Student: Which surface of the target does this binder cover?

Tutor: A patch of strands and adjoining loops on a CIP111-like protein from Pentapetalae, mixing greasy and charged side chains. Every structure and binding outcome here is a prediction, with no measured affinity behind it.

Student: The target sequence is: MASRASVELHTLIYFRNQPIDTEARIVKIRSNGFIVFVPKYGIEGPVYLTTRAEKGSGEWRVDEQQQKIIKMDNNSLSYSVLQAVRIHMEVVERQPNRPKLQLTLIT

The starting binder, a nanobody, is: QVQLQESGGGLVQAGGSLRLSCAASGSDFRILMVDWDRQAPGKQRELVATILGEDSTDYADSVKGRFTISRDNAKNTVYLQMNSLKPEDTAVYYCNAYVRQGRSPGERYWGQGTQVTVSS

The predicted pose of the binder on its target:
């Protein structure tokens, strides 16, 4: 049985060769990104903002009072609870027979 | 297939209350998420309240403590109870929802909007 944080098996089968872009809603800010709810499919999952660029990438800081995460080298870029974002959903299988649904931010 | 019908808007004095309704109709559907948005003249549309699933709710800071979103599954209706209304709450209020029919993925539907006017 998949964990509560994992997407149900039928959802993994649905997305296996069918990555999709869709709307999500930020519901919680984390130190390295945020948790979103995906209303089209009724699922919840993490989105990570960890540095993926080699140079010029900024770190992120959390403003707990305003409930947002702010890019440290560009204060005009932030993400807040309630904010709608677009995400890419795809099934990845980094370990054999252990597929999981990965959510990534579309900028 | 699915239609959203808003109601309950009107003119009210500051400090008063209104309850907006967003009724969904159609066959074989299930509401996954409902947003209430508002748009005042000359301003951008803003998210006011969200109900995700059955009872997970969140609100914009400007309305926390005054507005309450809820749903009545027997009537397929989502409500926005607005208390302690202020002139700055004057706007057209829109509901929109992700709704699932049968086994299909959810689709977003919009209501037509209802006017709320708060006089000082």
């Amino acid at each position: 049985m998949a964990s509560r944080a994992s997407v149900e098996l039928h959802t993994l089968i649905y997305f296996r060769n069918q990555p999709i872009d869709t709307e999500a809603r930020i519901v919680k800010i984390r130190s390295n990104g945020f948790i979103v709810f995906v209303p089209k499919y009724g699922i919840e999952g993490p989105v990570y903002l960890t540095t993926r660029a080699e140079k010029g990438s900024g770190e992120w800081r959390v403003d707990e009072q305003q409930q947002k995460i702010i890019k440290m080298d560009n204060n005009s870029l932030s993400y807040s609870v309630l904010q709608a974002v677009r995400i890419h959903m795809e099934v990845v299988e980094r370990q054999p027979n252990r597929p999981k649904l990965q959510l990534t931010l579309i900028t | 297939q699915v239609q959203l019908q808003e109601s309950g808007g009107g003119l009210v004095q500051a400090g008063g209350s209104l309850r907006l309704s967003c009724a969904a109709s159609g066959s074989d559907f299930r509401i996954l998420m409902v947003d209430w948005d508002r748009q005042a003249p000359g301003k951008q549309r803003e998210l006011v309240a969200t109900i995700l699933g059955e009872d997970s709710t969140d609100y914009a800071d400007s309305v926390k403590g005054r507005f309450t979103i809820s749903r009545d599954n027997a009537k397929n209706t989502v409500y926005l109870q607005m208390n302690s209304l202020k002139p700055e709450d004057t706007a057209v209020y829109y509901c929109n929802a992700y709704v699932r029919q049968g086994r299909s993925p959810g689709e977003r539907y919009w209501g037509q909007g209802t006017q709320v006017t708060v006089s000082s």

Numbering runs sequentially along each chain, without an antibody scheme. What does the first trial, binder changes L52V+G106A, do?

Tutor: It ranks better and becomes the current lead. In CDR2, the smaller V52 still rests against target F37. In CDR3, A106 keeps the backbone hydrogen bond to target K40 and adds packing on that residue. The extra methyl group may help, though the changes are not separated.

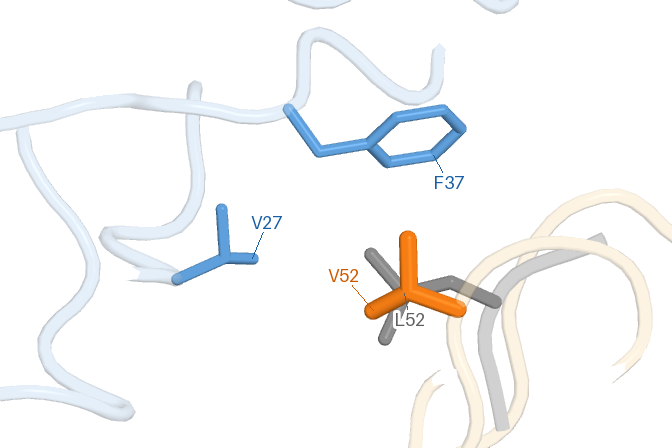
L52V near target V27 and F37, with the old side chain gray, the new orange and target residues blue. Only one of the repeated predictions is pictured each time, with dashes for its possible hydrogen bonds; the discussion ignores those that don't recur across predictions.

Student: What about L32T+Y98I?

Tutor: Predicted affinity decreases sharply, and no reliable pose emerges. In the current lead, L32 of CDR1 only grazes target F37, P39 and G42, while Y98 of CDR3 hydrogen-bonds to target E23 and lies against E23, P39 and K40. Losing that ring seems the likelier cause.

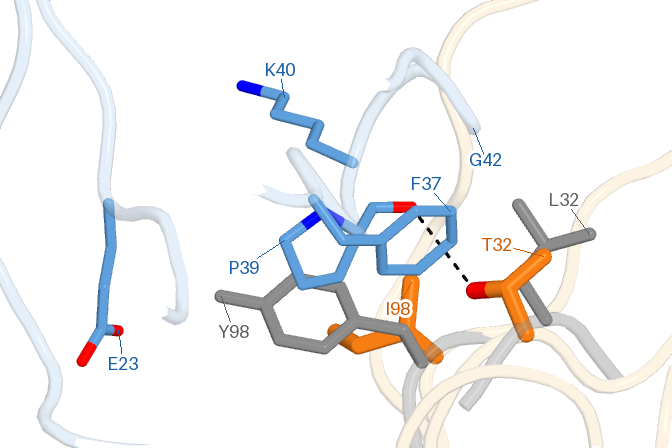
L32T+Y98I with target E23, F37, P39, K40 and G42.

Student: And Y98Q+P105S?

Tutor: It ranks far lower, with no dependable placement. Glutamine can hydrogen-bond but lacks tyrosine's flat face. Serine replaces a rigid CDR3 proline that sat against target K40 and Y41. Either loss could matter.

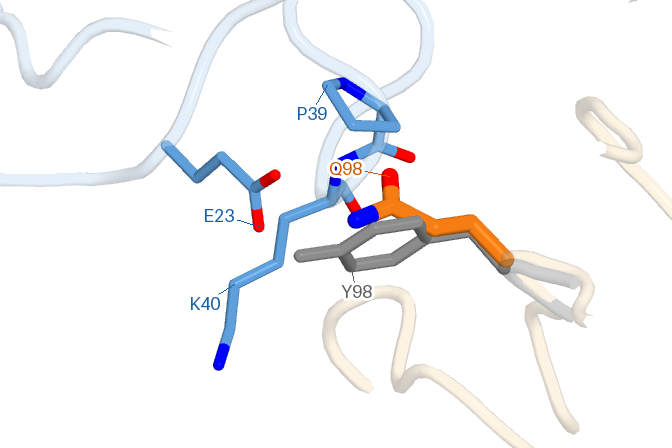
Y98Q, overlaid on the earlier pose, with target E23, P39 and K40.

Student: How does D35E+T50W fare?

Tutor: It ranks worse. In CDR1, E35 preserves the salt bridge to target R25. In CDR2, W50 reaches target V27 as well as L82, which threonine already touched, but binder Y98 loses its packing on target K40. The added bulk may shift the binder.

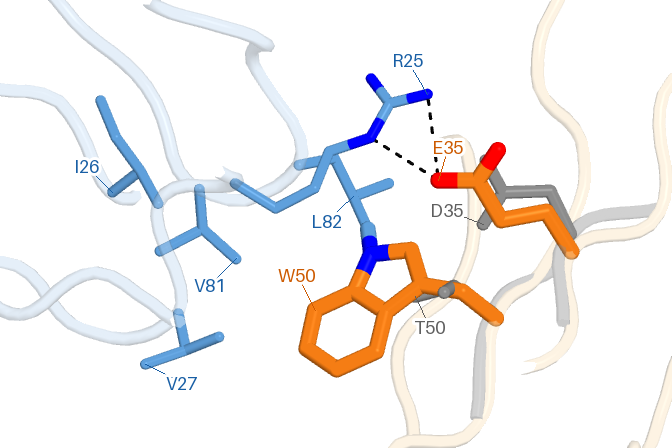
D35E+T50W with target R25, I26, V27, V81 and L82.

Student: What happens with D58S+Y98I+P105I?

Tutor: By the model, it is far less likely to bind, and its pose is uncertain. D58 in CDR2 had leaned on target V81 and L82. The binder also gives up the Y98 and P105 rings flanking target K40, for which branched isoleucines may be poor substitutes.

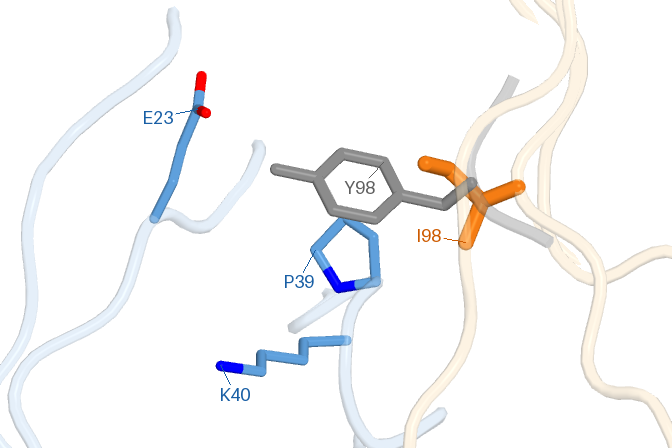
Y98I with target E23, P39 and K40.

Student: And D58G+Y98I?

Tutor: This ranks far worse, again without a trustworthy pose. Glycine leaves no side chain for target V81 and L82. Still, Y98I recurs in these steep drops, even with binder P105 intact, which points toward the missing aromatic ring.

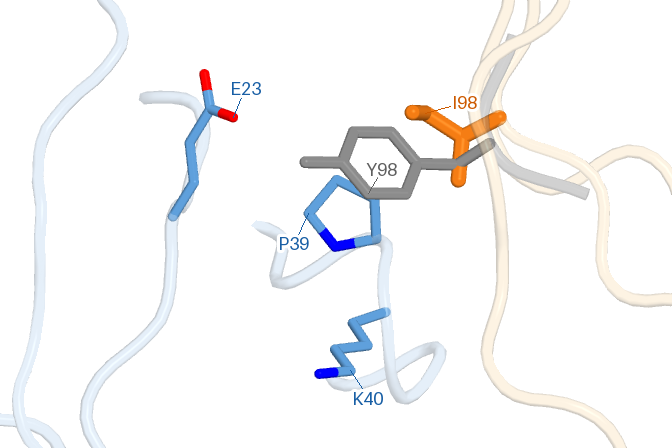
Y98I beside target E23, P39 and K40.

Student: What does L32W+A106L do?

Tutor: Predicted affinity decreases greatly, and the model cannot settle on a placement. Binder L32 only brushed the target around F37, while A106 was bonded backbone to backbone with target K40. Both replacements are larger, so crowding is plausible.

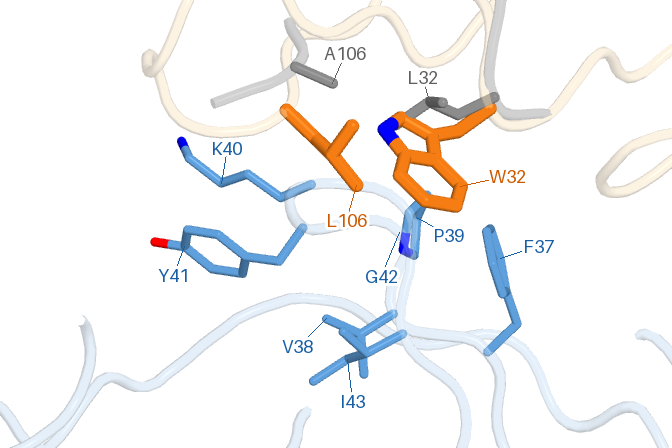
L32W+A106L, overlaid on the earlier pose, with target F37 through I43.

Student: How about R100G+A106L?

Tutor: It ranks much lower, with no convincing pose. R100 in CDR3 had only a glancing contact with target Y41. The repeated A106L suggests that leucine is too big beside target K40, although the new glycine could also loosen the loop.

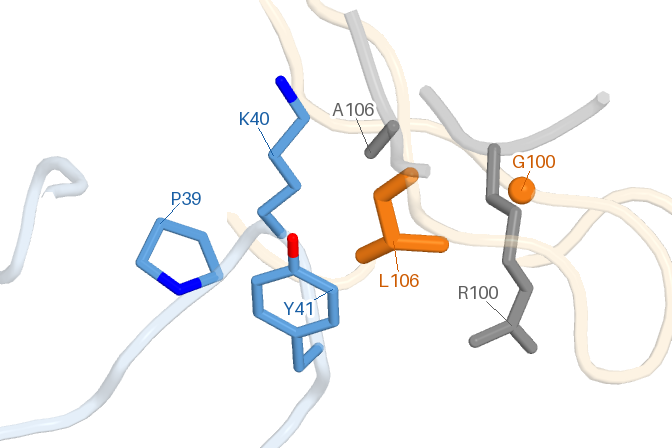
R100G+A106L with target P39, K40 and Y41.

Student: And D35N+P105A?

Tutor: The model finds it much less likely to bind and gives no reliable pose. Asparagine lacks the charge that paired binder D35 with target R25, and alanine lacks the proline ring that met target K40 and Y41. Both are credible causes.

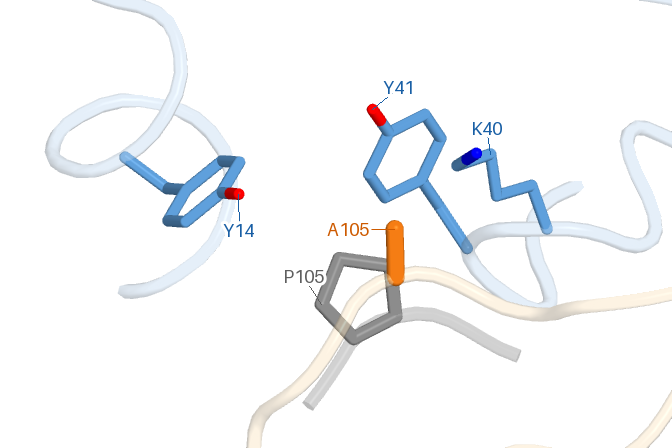
P105A, overlaid on the earlier pose, with target Y14, K40 and Y41.

Student: What comes of D58T+Y98W?

Tutor: Predicted affinity increases, and both changes carry forward. Binder W98 loses contact with target E23 but still covers P39 and K40, suggesting that an aromatic face matters more than tyrosine's hydrogen bond. Binder T58 keeps touching target V81 and L82, without placing a charge against those greasy residues. Binder T50 also recovers a hydrogen bond to target R25 seen in the starting design.

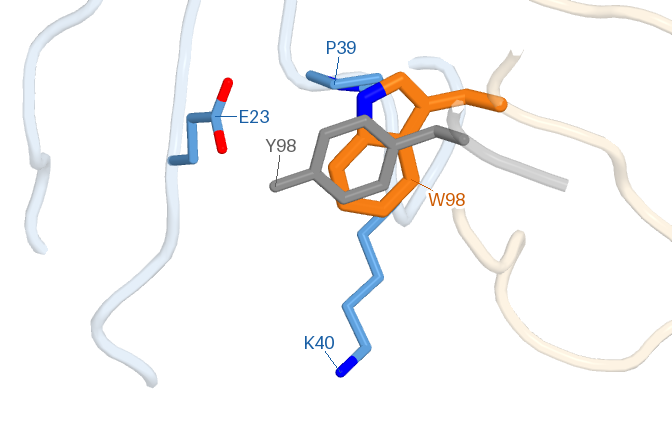
Y98W with target E23, P39 and K40.

Student: What about G53I+S56T+S104R?

Tutor: It ranks higher and becomes the current lead. None of these positions had a steady target contact. Now, in CDR2, I53 packs against target F37 and T56 brushes target V27 and E44, while R104 in CDR3 stays unengaged. The new hydrophobic packing may outweigh the loss of binder R108's salt bridge to target E23.

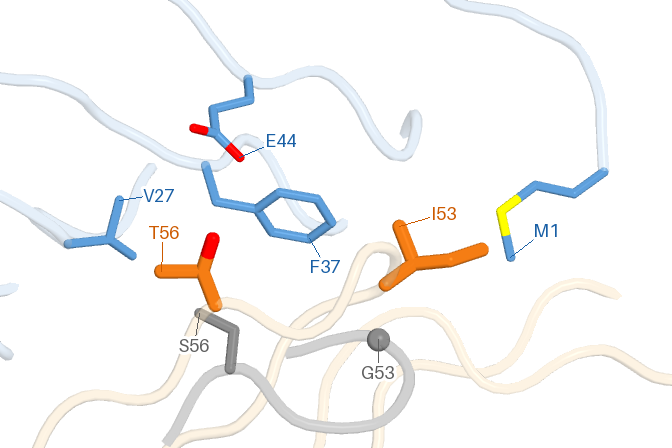
G53I+S56T with target M1, V27, F37 and E44.

Student: And I53W+W98L?

Tutor: That ranks far worse, with an unresolved pose. Tryptophan may be too large where binder I53 met target F37, and leucine removes the aromatic face from target P39 and K40. The latter echoes the earlier nonaromatic replacements at 98.

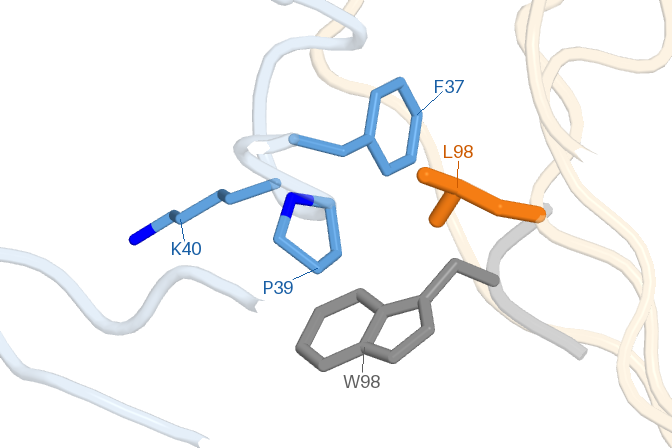
W98L with target F37, P39 and K40.

Student: How does T50V+E54M turn out?

Tutor: Predicted affinity decreases. Binder V50 touches target L82 but has no hydroxyl for threonine's hydrogen bond to target R25, a possible cost. In CDR2, M54 finds no lasting contact, just like the glutamate. Binder R108 regains its salt bridge to target E23, which does not rescue the design.

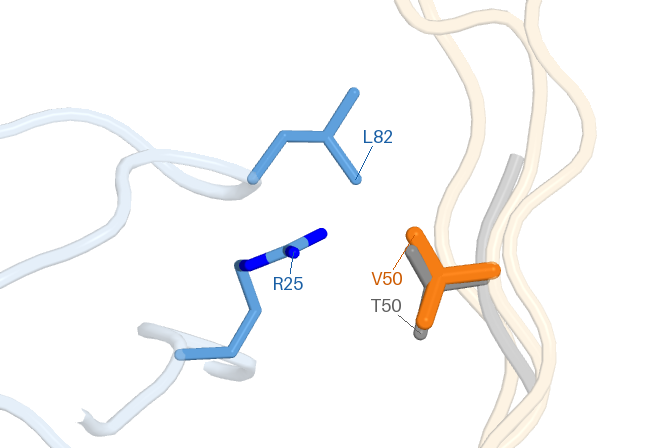
T50V with target R25 and L82.

Student: What about T56I+A106G?

Tutor: It ranks lower. Binder I56 still skims target V27 but no longer E44. Binder G106 keeps the backbone bond to target K40 and loses the packing. Together with the leucine trials, this suggests that alanine is about the size that fits.

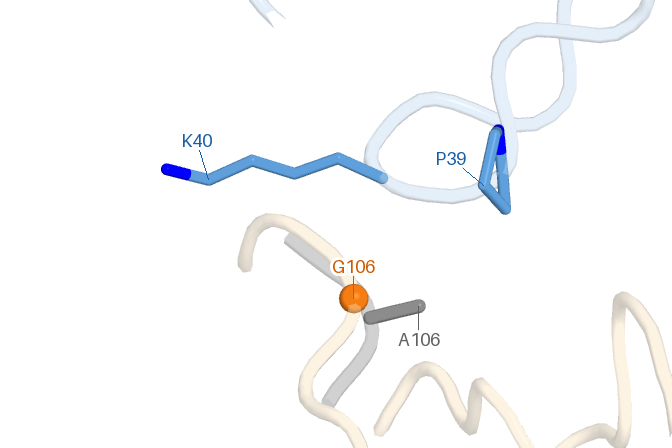
A106G with target P39 and K40.

Student: And V52W+T58M?

Tutor: By the model, this is far less likely to bind. Binder W52 meets target V27 in place of F37, while M58 keeps the contacts with target V81 and L82. Binder T50 loses its bond to target R25, though R108 pairs with target E23 again. The large ring may displace CDR2.

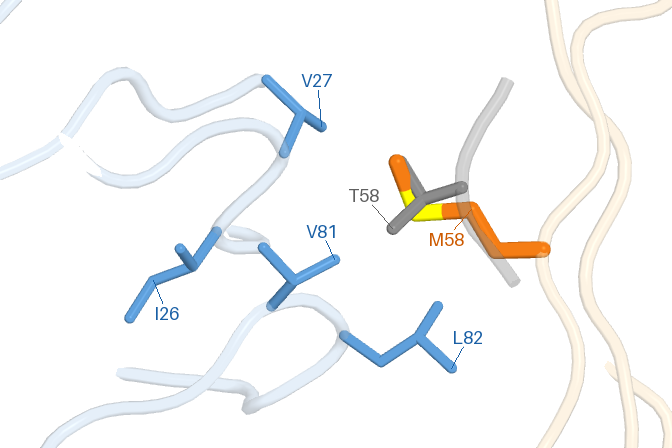
T58M with target I26, V27, V81 and L82.

Student: What does R30V+W98F give?

Tutor: It ranks about the same, so the current lead stays. Position 30 in CDR1 has no steady contact either way. Binder F98 covers target P39 and K40 as tryptophan did, although binder P105 slips off K40. Phenylalanine seems an adequate aromatic here.

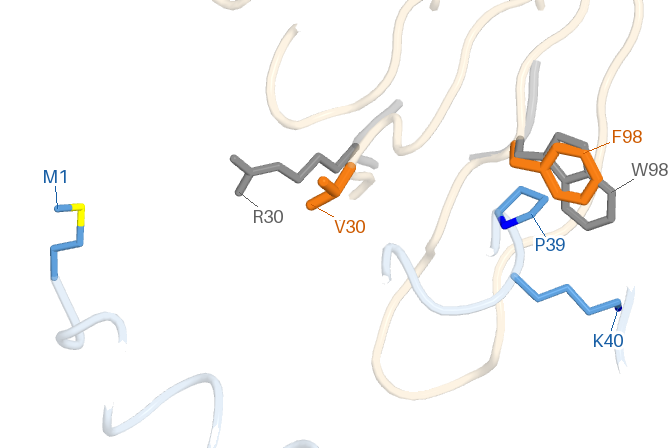
R30V+W98F with target M1, P39 and K40.

Student: How about E54S+T58A?

Tutor: It ranks better, making it the current lead. Binder S54 hydrogen-bonds to target E44, which glutamate may have repelled, and binder T56 now bonds to E44 too. A58 keeps target L82 and trades V81 for V27. Binder Y59 gains a backbone hydrogen bond to target Q67, and framework D61 meets target Q66, though binder P105 leaves target K40. Smaller side chains may let CDR2 settle closer.

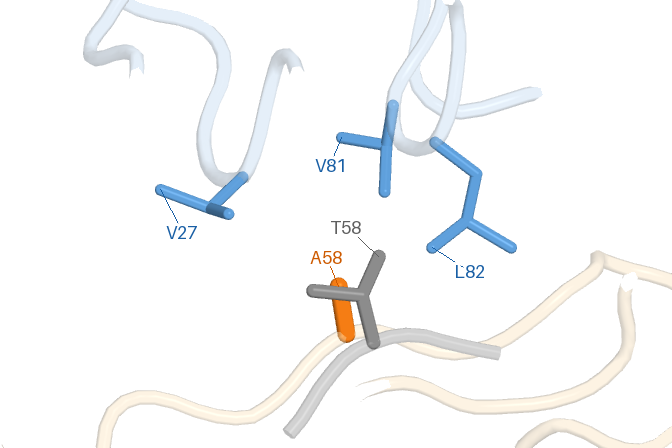
T58A with target V27, V81 and L82.

Student: And T57S+A58H+R100K?

Tutor: Predicted affinity decreases. Binder H58 adds target V81 to V27 and L82, and P105 returns to target K40. However, binder S57 and K100 lose faint contacts with target V27 and Y41, respectively. Binder S54's bond to target E44 also goes, as does the packing of binder T56 on target V27 and framework L47 on target R25. Histidine may prop this side of the interface apart.

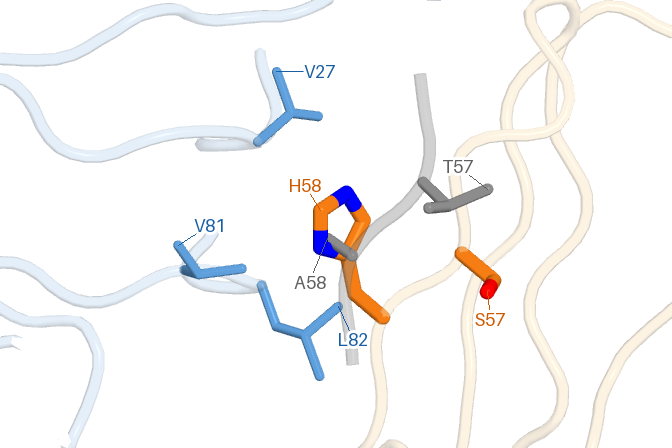
T57S+A58H with target V27, V81 and L82.

Student: Which design is best overall?

Tutor: The one from the E54S+T58A trial. It ranks far better than the start, has a confidently predicted interface and carries L52V+G53I+E54S+S56T+D58A+Y98W+S104R+G106A.

Its sequence is: QVQLQESGGGLVQAGGSLRLSCAASGSDFRILMVDWDRQAPGKQRELVATIVISDTTAYADSVKGRFTISRDNAKNTVYLQMNSLKPEDTAVYYCNAWVRQGRRPAERYWGQGTQVTVSS

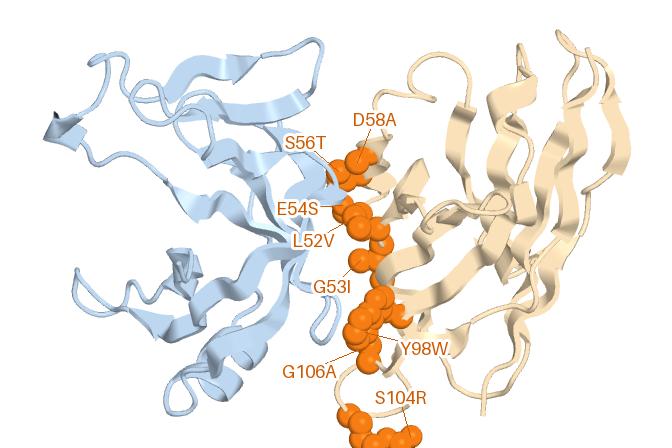
The final complex, with the target pale blue, the binder pale orange and side chains differing from the start as orange spheres.

Student: So what does this target want from a binder?

Tutor: Since the changes came in groups, individual roles are inferred. At the target's P39, K40 and Y41 loop, the predictions favor an aromatic at binder 98, proline at 105 and alanine at 106, whose backbone bonds to K40. Target F37 suits moderate hydrophobic side chains, supplied by binder L32, M33, V52 and I53.

Target R25 favors an acidic partner, binder D35, with threonine nearby at 50. Target E44 suits hydroxyls at binder 54 and 56. A small, uncharged residue at binder 58 fits against target V27 and L82, while binder Y59, D61 and K64 extend the interface to target Q66 and Q67.

The predictions argue against nonaromatic residues at binder 98, losing the charge at 35 or the proline at 105, leucine at 106, and tryptophan at 32, 50, 52 or 53.